Fitting a nanobody to an arginine phosphatase

The site on this low molecular weight protein arginine phosphatase from Sporosarcina mixes greasy helix and loop side chains with charged ones. A binder must cover the former without stranding the latter away from water. Structures and outcomes here are computed, so a prediction, rather than an assay, settles each comparison.

Target: MNICFICTGNTCRSPLAEGILKSKQLEGVSVRSAGLYATDGVLISNHSRYLLEKHGMPVTPTSRRFKDRDLAWADLILTMTVAHRDMLRIAVPNESNKILTLKEYVGAAEYDVQDPYGGNPEVYQQTFEELSDQIDVLARKLMGEQK

Starting nanobody: QVQLQESGGGLVQAGGSLRLSCAASGNTRSIFLMGWYRQAPGKERELVASILFTDLTNYADSVKGRFTISRDNAKNTVYLQMNSLKPEDTAVYYCAARIGRIGSDGSIRLDQATYWGQGTQVTVSS

This is the structural model for those sequences.
């Protein structure tokens, strides 16, 4: 199961999501992230890197732009917002069934993960906690939750 | 907000080639997707090819391997190279664009409208 998380710049939200899911070491699950408006090789937010390091989670230190090879690689594309999802679905309508928001996929009532960009450490902590909660549900879903 | 002008249509024999161009003007920085649609008489408009600003491409099955979409960002222009043309490719070809904005907070807002050119006729004779 190949999973790609998508946000705008791949510096704030999707690196957190990638590190959190990788830290669960799920058998048969491969994880990456990218940004629709990313520049390859930009350092991720210091806040995002700090949070991952603080929790002993894997860090992918630089951003990357979403490319057609990522689309081909992914079995599931999980976007941070409805707008990201819709942009990709409009571009590749035949692939729409594998393109969802993270929160939609896990059955949350609200589909968007707020962008902490420009925020203080508390805003990043809140985003980390939200992603952790949603990715806990994702992990259970991926492993075929038994009850 | 965005104007699209197609060119390059015409009459060509089966097996021949044409190259369509679509020049965008106006609010071109907000374009995230451009593409080509076609409409034969009595049929619905159908997607032929599209290109995302990241160069991700999408093609209808009927044209894969024969048509190639590309873009020139400096000219805000998208091209459709059509090779091995068949009579069933005969249609009016329309350029289309979708726009969206990125806010300073990283948010994305998509315009719900599709922006269309006026169309260019492609006729493939047997």
């Amino acid at each position: 199961m190949n999973i790609c998380f998508i946000c705008t710049g791949n510096t704030c939200r999707s690196p957190l999501a990638e590190g959190i899911l990788k830290s669960k070491q799920l058998e048969g699950v491969s994880v990456r992230s990218a940004g629709l408006y990313a520049t390859d090789g930009v350092l991720i937010s210091n806040h995002s890197r700090y949070l991952l390091e603080k929790h002993g989670m894997p860090v992918t230190p630089t951003s990357r732009r979403f490319k057609d090879r990522d689309l081909a690689w992914a079995d599931l594309i999980l976007t941070m917002t409805v707008a990201h999802r819709d942009m990709l679905r409009i571009a590749v309508p035949n692939e729409s069934n594998k393109i969802l928001t993270l929160k939609e996929y896990v059955g949350a009532a609200e589909y968007d993960v707020q962008d902490p960009y420009g925020g203080n450490p508390e805003v990043y902590q809140q985003t980390f906690e939200e992603l952790s909660d949603q990715i806990d549900v994702l992990a259970r879903k991926l492993m075929g939750e038994q009850k | 907000q965005v104007q699209l002008q197609e060119s390059g249509g015409g009459l060509v024999q089966a097996g021949g080639s044409l190259r369509l161009s679509c020049a965008a003007s106006g609010n071109t920085r907000s374009i995230f997707l451009m593409g080509w649609y076609r409409q034969a008489p009595g049929k619905e408009r159908e997607l032929v090819a599209s290109i995302l600003f990241t160069d991700l491409t999408n093609y209808a099955d009927s044209v894969k391997g024969r048509f190639t979409i590309s873009r020139d960002n400096a000219k805000n222009t998208v091209y459709l190279q059509m090779n091995s043309l068949k009579p069933e490719d005969t249609a009016v070809y329309y350029c289309a664009a979708r726009i969206g904005r990125i806010g300073s907070d990283g948010s994305i807002r998509l315009d719900q409208a599709t922006y269309w050119g006026q169309g260019t006729q492609v006729t493939v004779s047997s």

Numbering is sequential along each chain, not by an antibody scheme. Every mutation is in the binder and is made on the baseline, the best design so far.

Problem. Q112 in CDR3 has no steady target contact. What does Q112N do?

Solution. Predicted affinity holds level, and the baseline stays. N112 makes no steady contact either, so amide length probably matters little here.

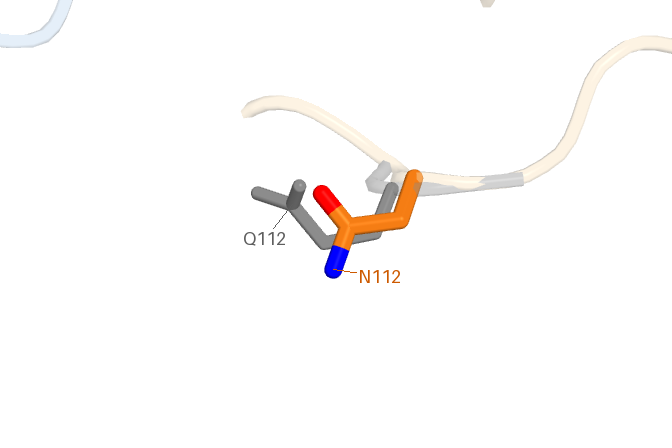
Q112N has no target residue near enough to draw; close-ups show old side chains gray, new ones orange and target residues blue. In every panel, a dashed line is a polar contact in that particular model; the text counts only contacts that most of the models share.

Problem. L52 in CDR2 rests on target A91, and I102 in CDR3 on target Y37. How does L52I with I102S fare?

Solution. It comes out far behind in the prediction, with no reliable pose. Earlier branching at 52 or lost nonpolar surface at 102 could be responsible.

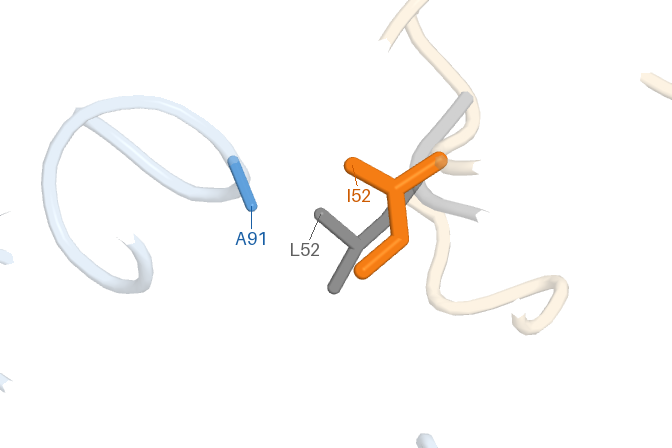
L52I with target A91.

Problem. T54 in CDR2 touches target R65, while I108 in CDR3 meets target Y37, A83, H84 and M87. What follows from T54I with I108P?

Solution. Predicted affinity falls and the pose shifts. I54 meets target Y37, and P108 moves to target D86, M87 and I90. CDR2 gains contacts along target F66 to D68, but binder L33 loses target I90 and A91, and binder F53 loses target L36. The new contacts apparently fail to repay the losses.

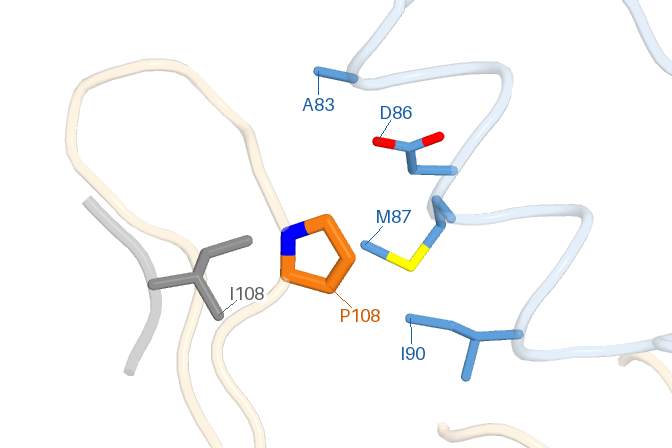
I108P with target A83, D86, M87 and I90, the old binder laid onto the new pose.

Problem. L56 in CDR2 lies against target D68, L71 and V92, and I108 against the patch around target Y37. What about L56S with I108Q?

Solution. Predicted affinity drops sharply, and no dependable pose emerges. Both mutations put polar groups against largely nonpolar surface, a plausible cost.

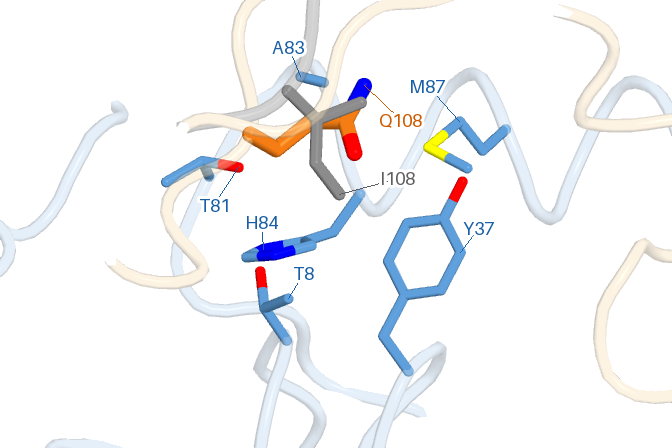
I108Q with target T8, Y37, T81, A83, H84 and M87.

Problem. F53 in CDR2 covers target L36, Y37 and M87; G100 in CDR3 has no steady contact. How does F53L with G100V compare?

Solution. The mutant comes out far ahead in the prediction and becomes the baseline. L53 keeps target L36 and Y37, while V100 takes over M87. Binder T54 gains packing and a backbone hydrogen bond at target F66, and binder D55 forms a salt bridge with target R65. Binder I102 loosens from Y37, and I108 from M87. Sharing the patch between two aliphatic side chains may let CDR2 settle better, though neither mutation is tested alone.

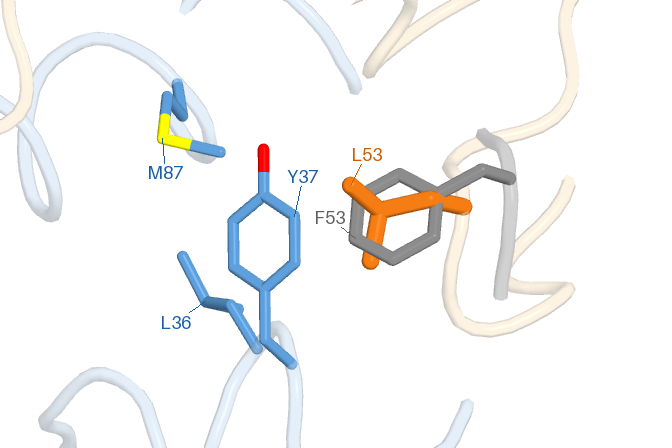
F53L with target L36, Y37 and M87.

Problem. L33 in CDR1 touches target I90 and A91, and V100 touches target M87. What do L33M and V100E do together?

Solution. Predicted affinity falls steeply, leaving no trustworthy pose. A carboxylate against methionine is a likely liability, but the more flexible M33 may contribute.

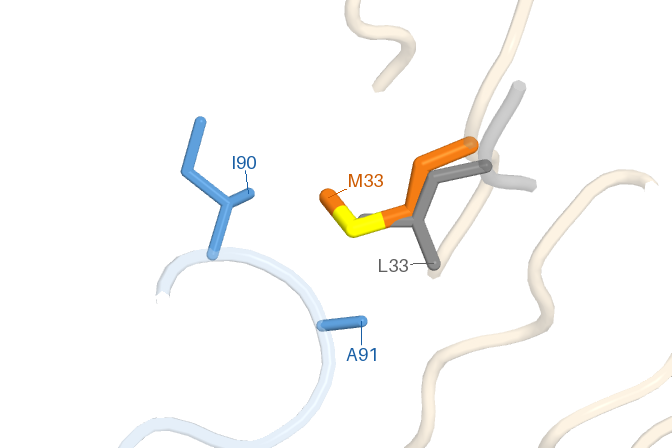
L33M with target I90 and A91.

Problem. L110 in CDR3 spans target A83, D86 and M87. What is the effect of L110V?

Solution. The prediction is about even, so leucine stays. V110 keeps only D86. Binder F32 and R98 gain packing on target I90, while T54 loses packing on target F66 and I108 on target Y37. These shifts may roughly cancel.

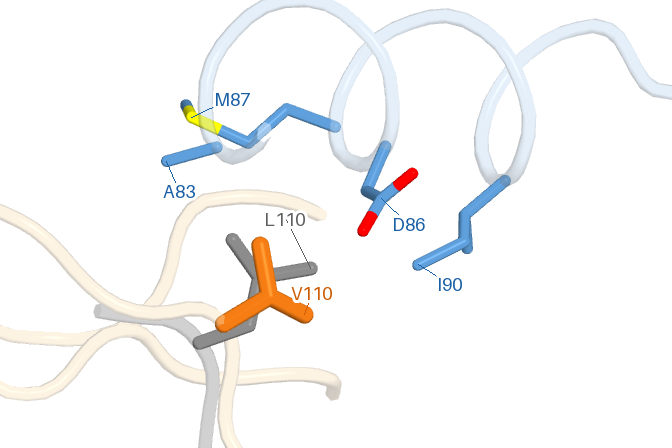
L110V with target A83, D86, M87 and I90.

Problem. V100 sits on target M87, and I108 on target Y37 and A83. Where does V100H with I108A land?

Solution. It lands far behind in the prediction. H100 touches M87 and Y37 and hydrogen-bonds to the latter, but A108 only grazes A83, and the salt bridge to target R65 disappears. The added hydrogen bond seemingly cannot cover these losses.

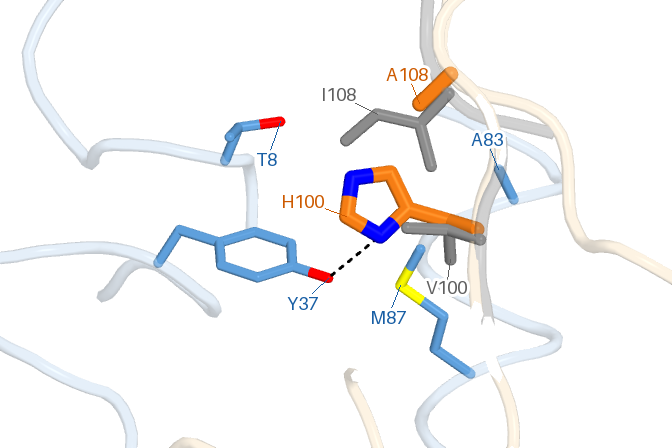
V100H and I108A with target T8, Y37, A83 and M87.

Problem. I108 contacts target Y37 and A83. What happens with I108V alone?

Solution. Predicted affinity falls. V108 loses Y37 and just brushes A83, suggesting that isoleucine's extra carbon supplies needed reach.

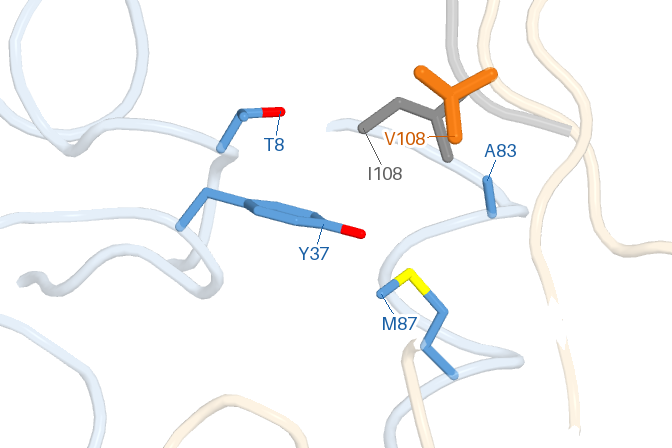
I108V with target T8, Y37, A83 and M87.

Problem. Neither M34 in CDR1 nor R109 in CDR3 steadily touches the target. How does M34I with R109T fare?

Solution. Predicted affinity rises, making this mutant the baseline. Neither new residue makes steady contact, so contacts do not explain the gain. An effect on loop shape is possible.

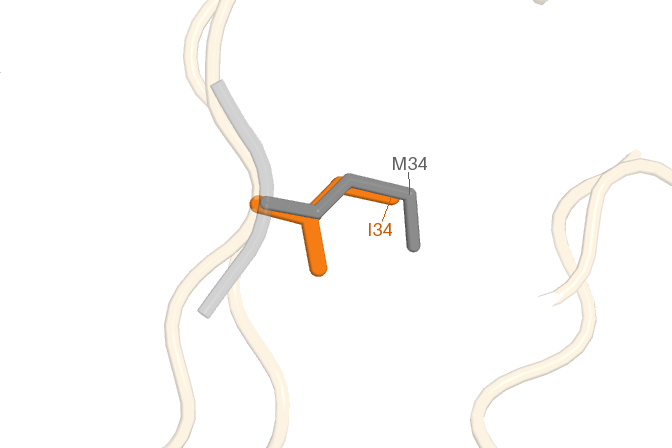
M34I, with no target residue near enough to draw.

Problem. I102 grazes target Y37, while I108 rests on target Y37 and A83. What comes of I102V with I108F?

Solution. The pair comes out behind in the prediction. V102 has no steady contact, F108 trades A83 for target T8 while keeping Y37, and binder V100 loses target M87. The ring may be too bulky for its neighbors.

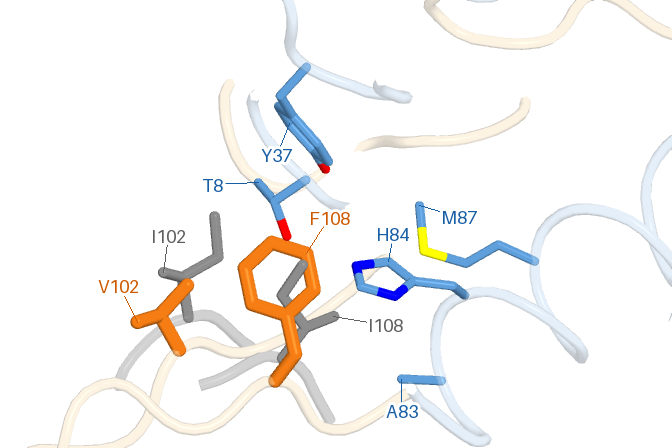
I108F and I102V with target T8, Y37, A83, H84 and M87.

Problem. F32 in CDR1 covers target M87 and I90, and L110 covers target A83, D86 and M87. What about F32V with L110V?

Solution. Predicted affinity plunges, and no reliable pose is found. Since L110V alone is neutral on an earlier baseline, suspicion falls on losing the F32 ring, or on shrinking two neighbors of M87 at once.

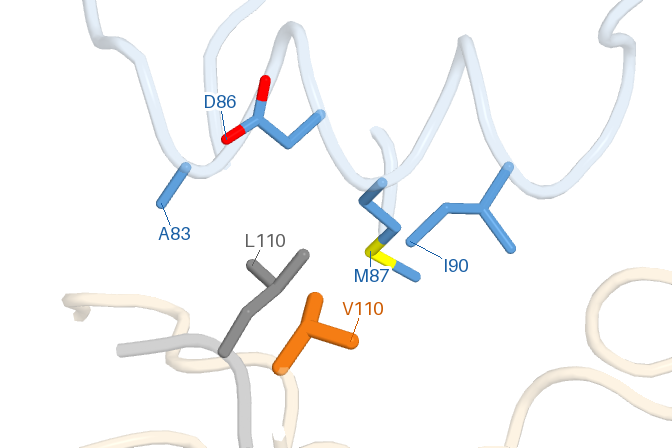
L110V with target A83, D86, M87 and I90.

Problem. L110 lies across target A83, D86 and M87. What does L110P do?

Solution. The mutant trails far behind in the prediction. P110 keeps A83 and M87 but loses D86, and binder I108 slips off A83. Because the small valine is tolerated, proline's backbone constraint is a likelier cause than size.

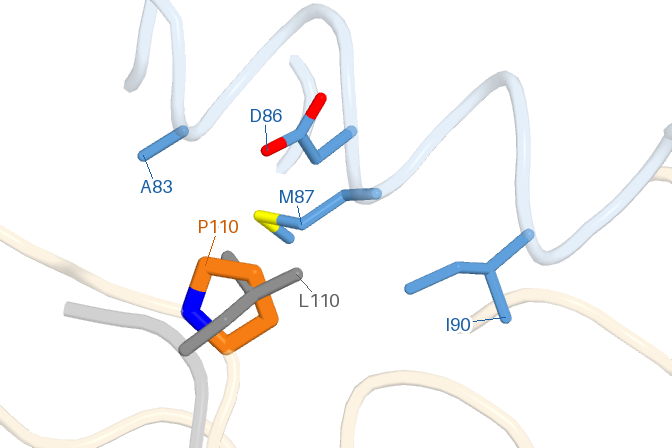
L110P with target A83, D86, M87 and I90.

Problem. L53 touches target L36 and Y37, and L110 target A83, D86 and M87. How does L53I with L110P compare?

Solution. Predicted affinity falls, though less than with L110P alone. I53 keeps only Y37, and the losses around P110 recur. Proline probably drives the decline; the contacts do not explain why it is milder.

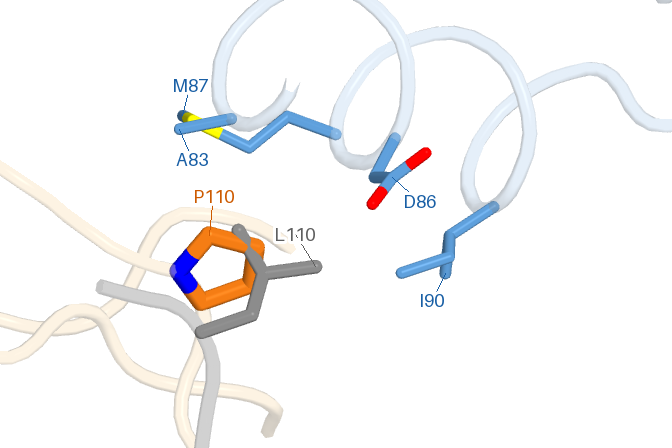
L110P with target A83, D86, M87 and I90.

Problem. L56 meets target D68, L71 and V92, and V100 meets target M87. What follows from L56I with V100L?

Solution. This mutant falls far behind in the prediction and lacks a convincing pose. Both positions remain hydrophobic, so shape is the likely trouble, perhaps crowding by the larger L100.

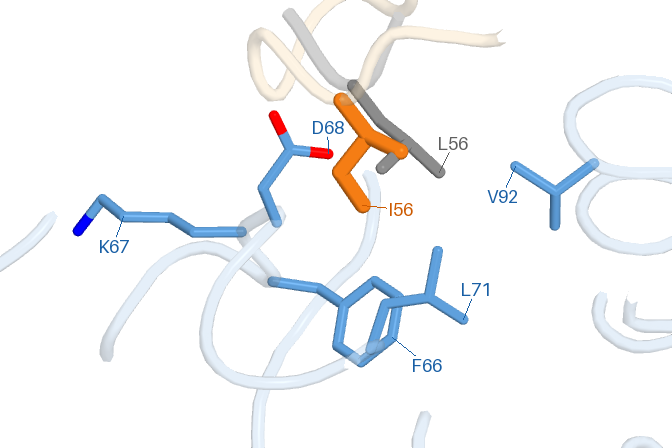
L56I with target F66, K67, D68, L71 and V92.

Problem. L56 reaches target D68, L71 and V92. What is the effect of L56V?

Solution. It comes out ahead in the prediction and becomes the baseline. V56 gives up L71 and V92 to lie along target F66, K67 and D68. The shorter side chain may let CDR2 sit closer to that stretch.

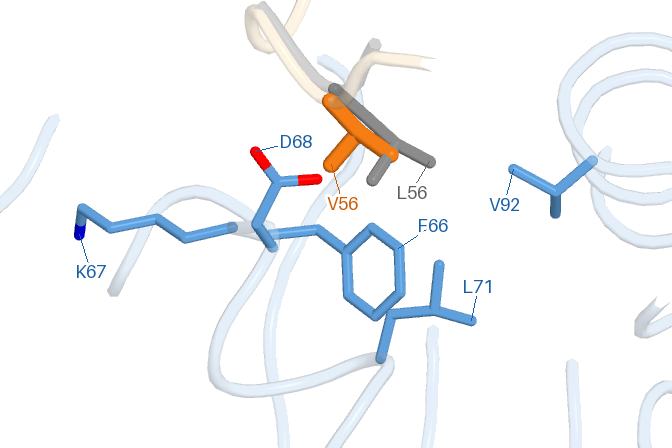
L56V with target F66, K67, D68, L71 and V92.

Problem. L33 rests on target I90 and A91, and D55 in CDR2 pairs with target R65. What do L33K and D55A do?

Solution. Predicted affinity falls heavily, with no credible pose. One mutation brings charge to a greasy patch and the other removes the salt bridge; either could suffice.

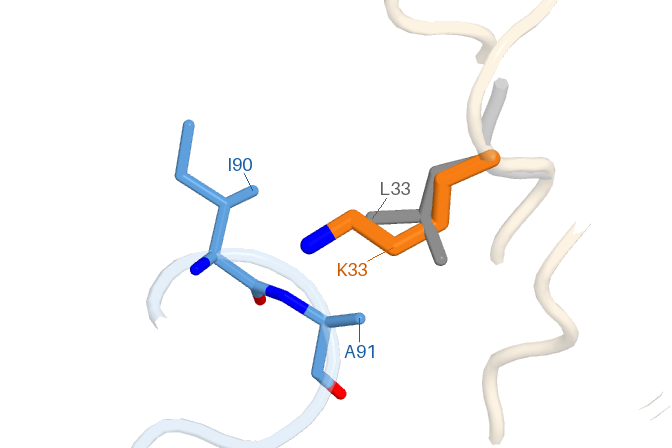
L33K with target I90 and A91, the mutant laid onto the earlier design's pose.

Problem. D55 pairs with target R65, and R98 in CDR3 leans on target I90. How does D55L with R98Q fare?

Solution. It comes out far behind in the prediction. L55 only skims target R65 and D68, and Q98 hardly reaches I90, although binder I108 gains target T8. The lost charge pair and thinner packing probably both count.

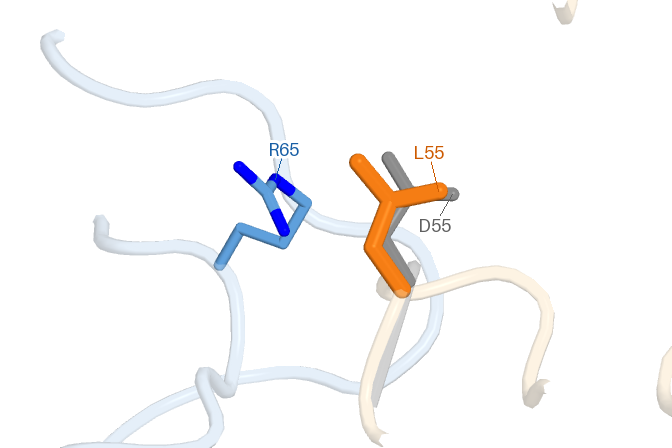
D55L with target R65.

The best design carries M34I, F53L, L56V, G100V and R109T. It is far ahead of the start in the prediction, and its interface is modelled with confidence.

Final nanobody: QVQLQESGGGLVQAGGSLRLSCAASGNTRSIFLIGWYRQAPGKERELVASILLTDVTNYADSVKGRFTISRDNAKNTVYLQMNSLKPEDTAVYYCAARIVRIGSDGSITLDQATYWGQGTQVTVSS

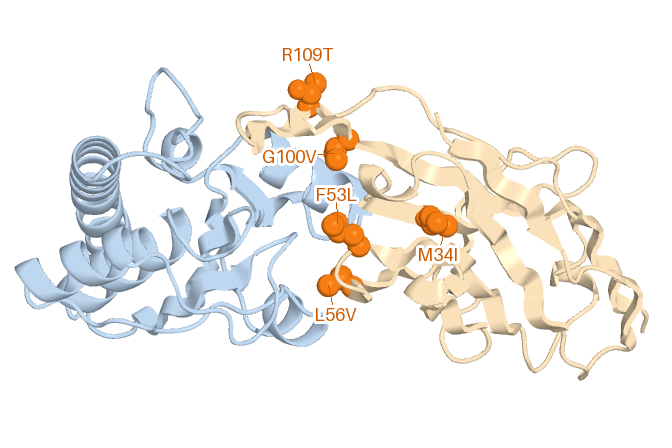
The final complex, with the target pale blue, the binder pale orange and side chains that differ from the start as orange spheres.

The predictions favor well-fitted nonpolar cover for the target's A83 to A91 helix: binder F32 on M87 and I90, L33 and L52 around A91, a compact V100 on M87, isoleucine at 108 by A83, and leucine or valine at 110. Binder R98 adds packing on target I90, while L53 and I102 cover target Y37. Along target R65 to D68, they favor an acid at binder 55, a small valine at 56, and hydrogen bonds from T54 and T57 that use backbone groups. Away from the interface, I34 and T109 are favored as a pair.

The predictions argue against proline at 110 and valine at 108. Less certainly, because the evidence comes from paired mutations, they disfavor charged or polar residues at 33, 56, 100 and 108, extra bulk at 100 or 108, and loss of the F32 ring or the D55 charge.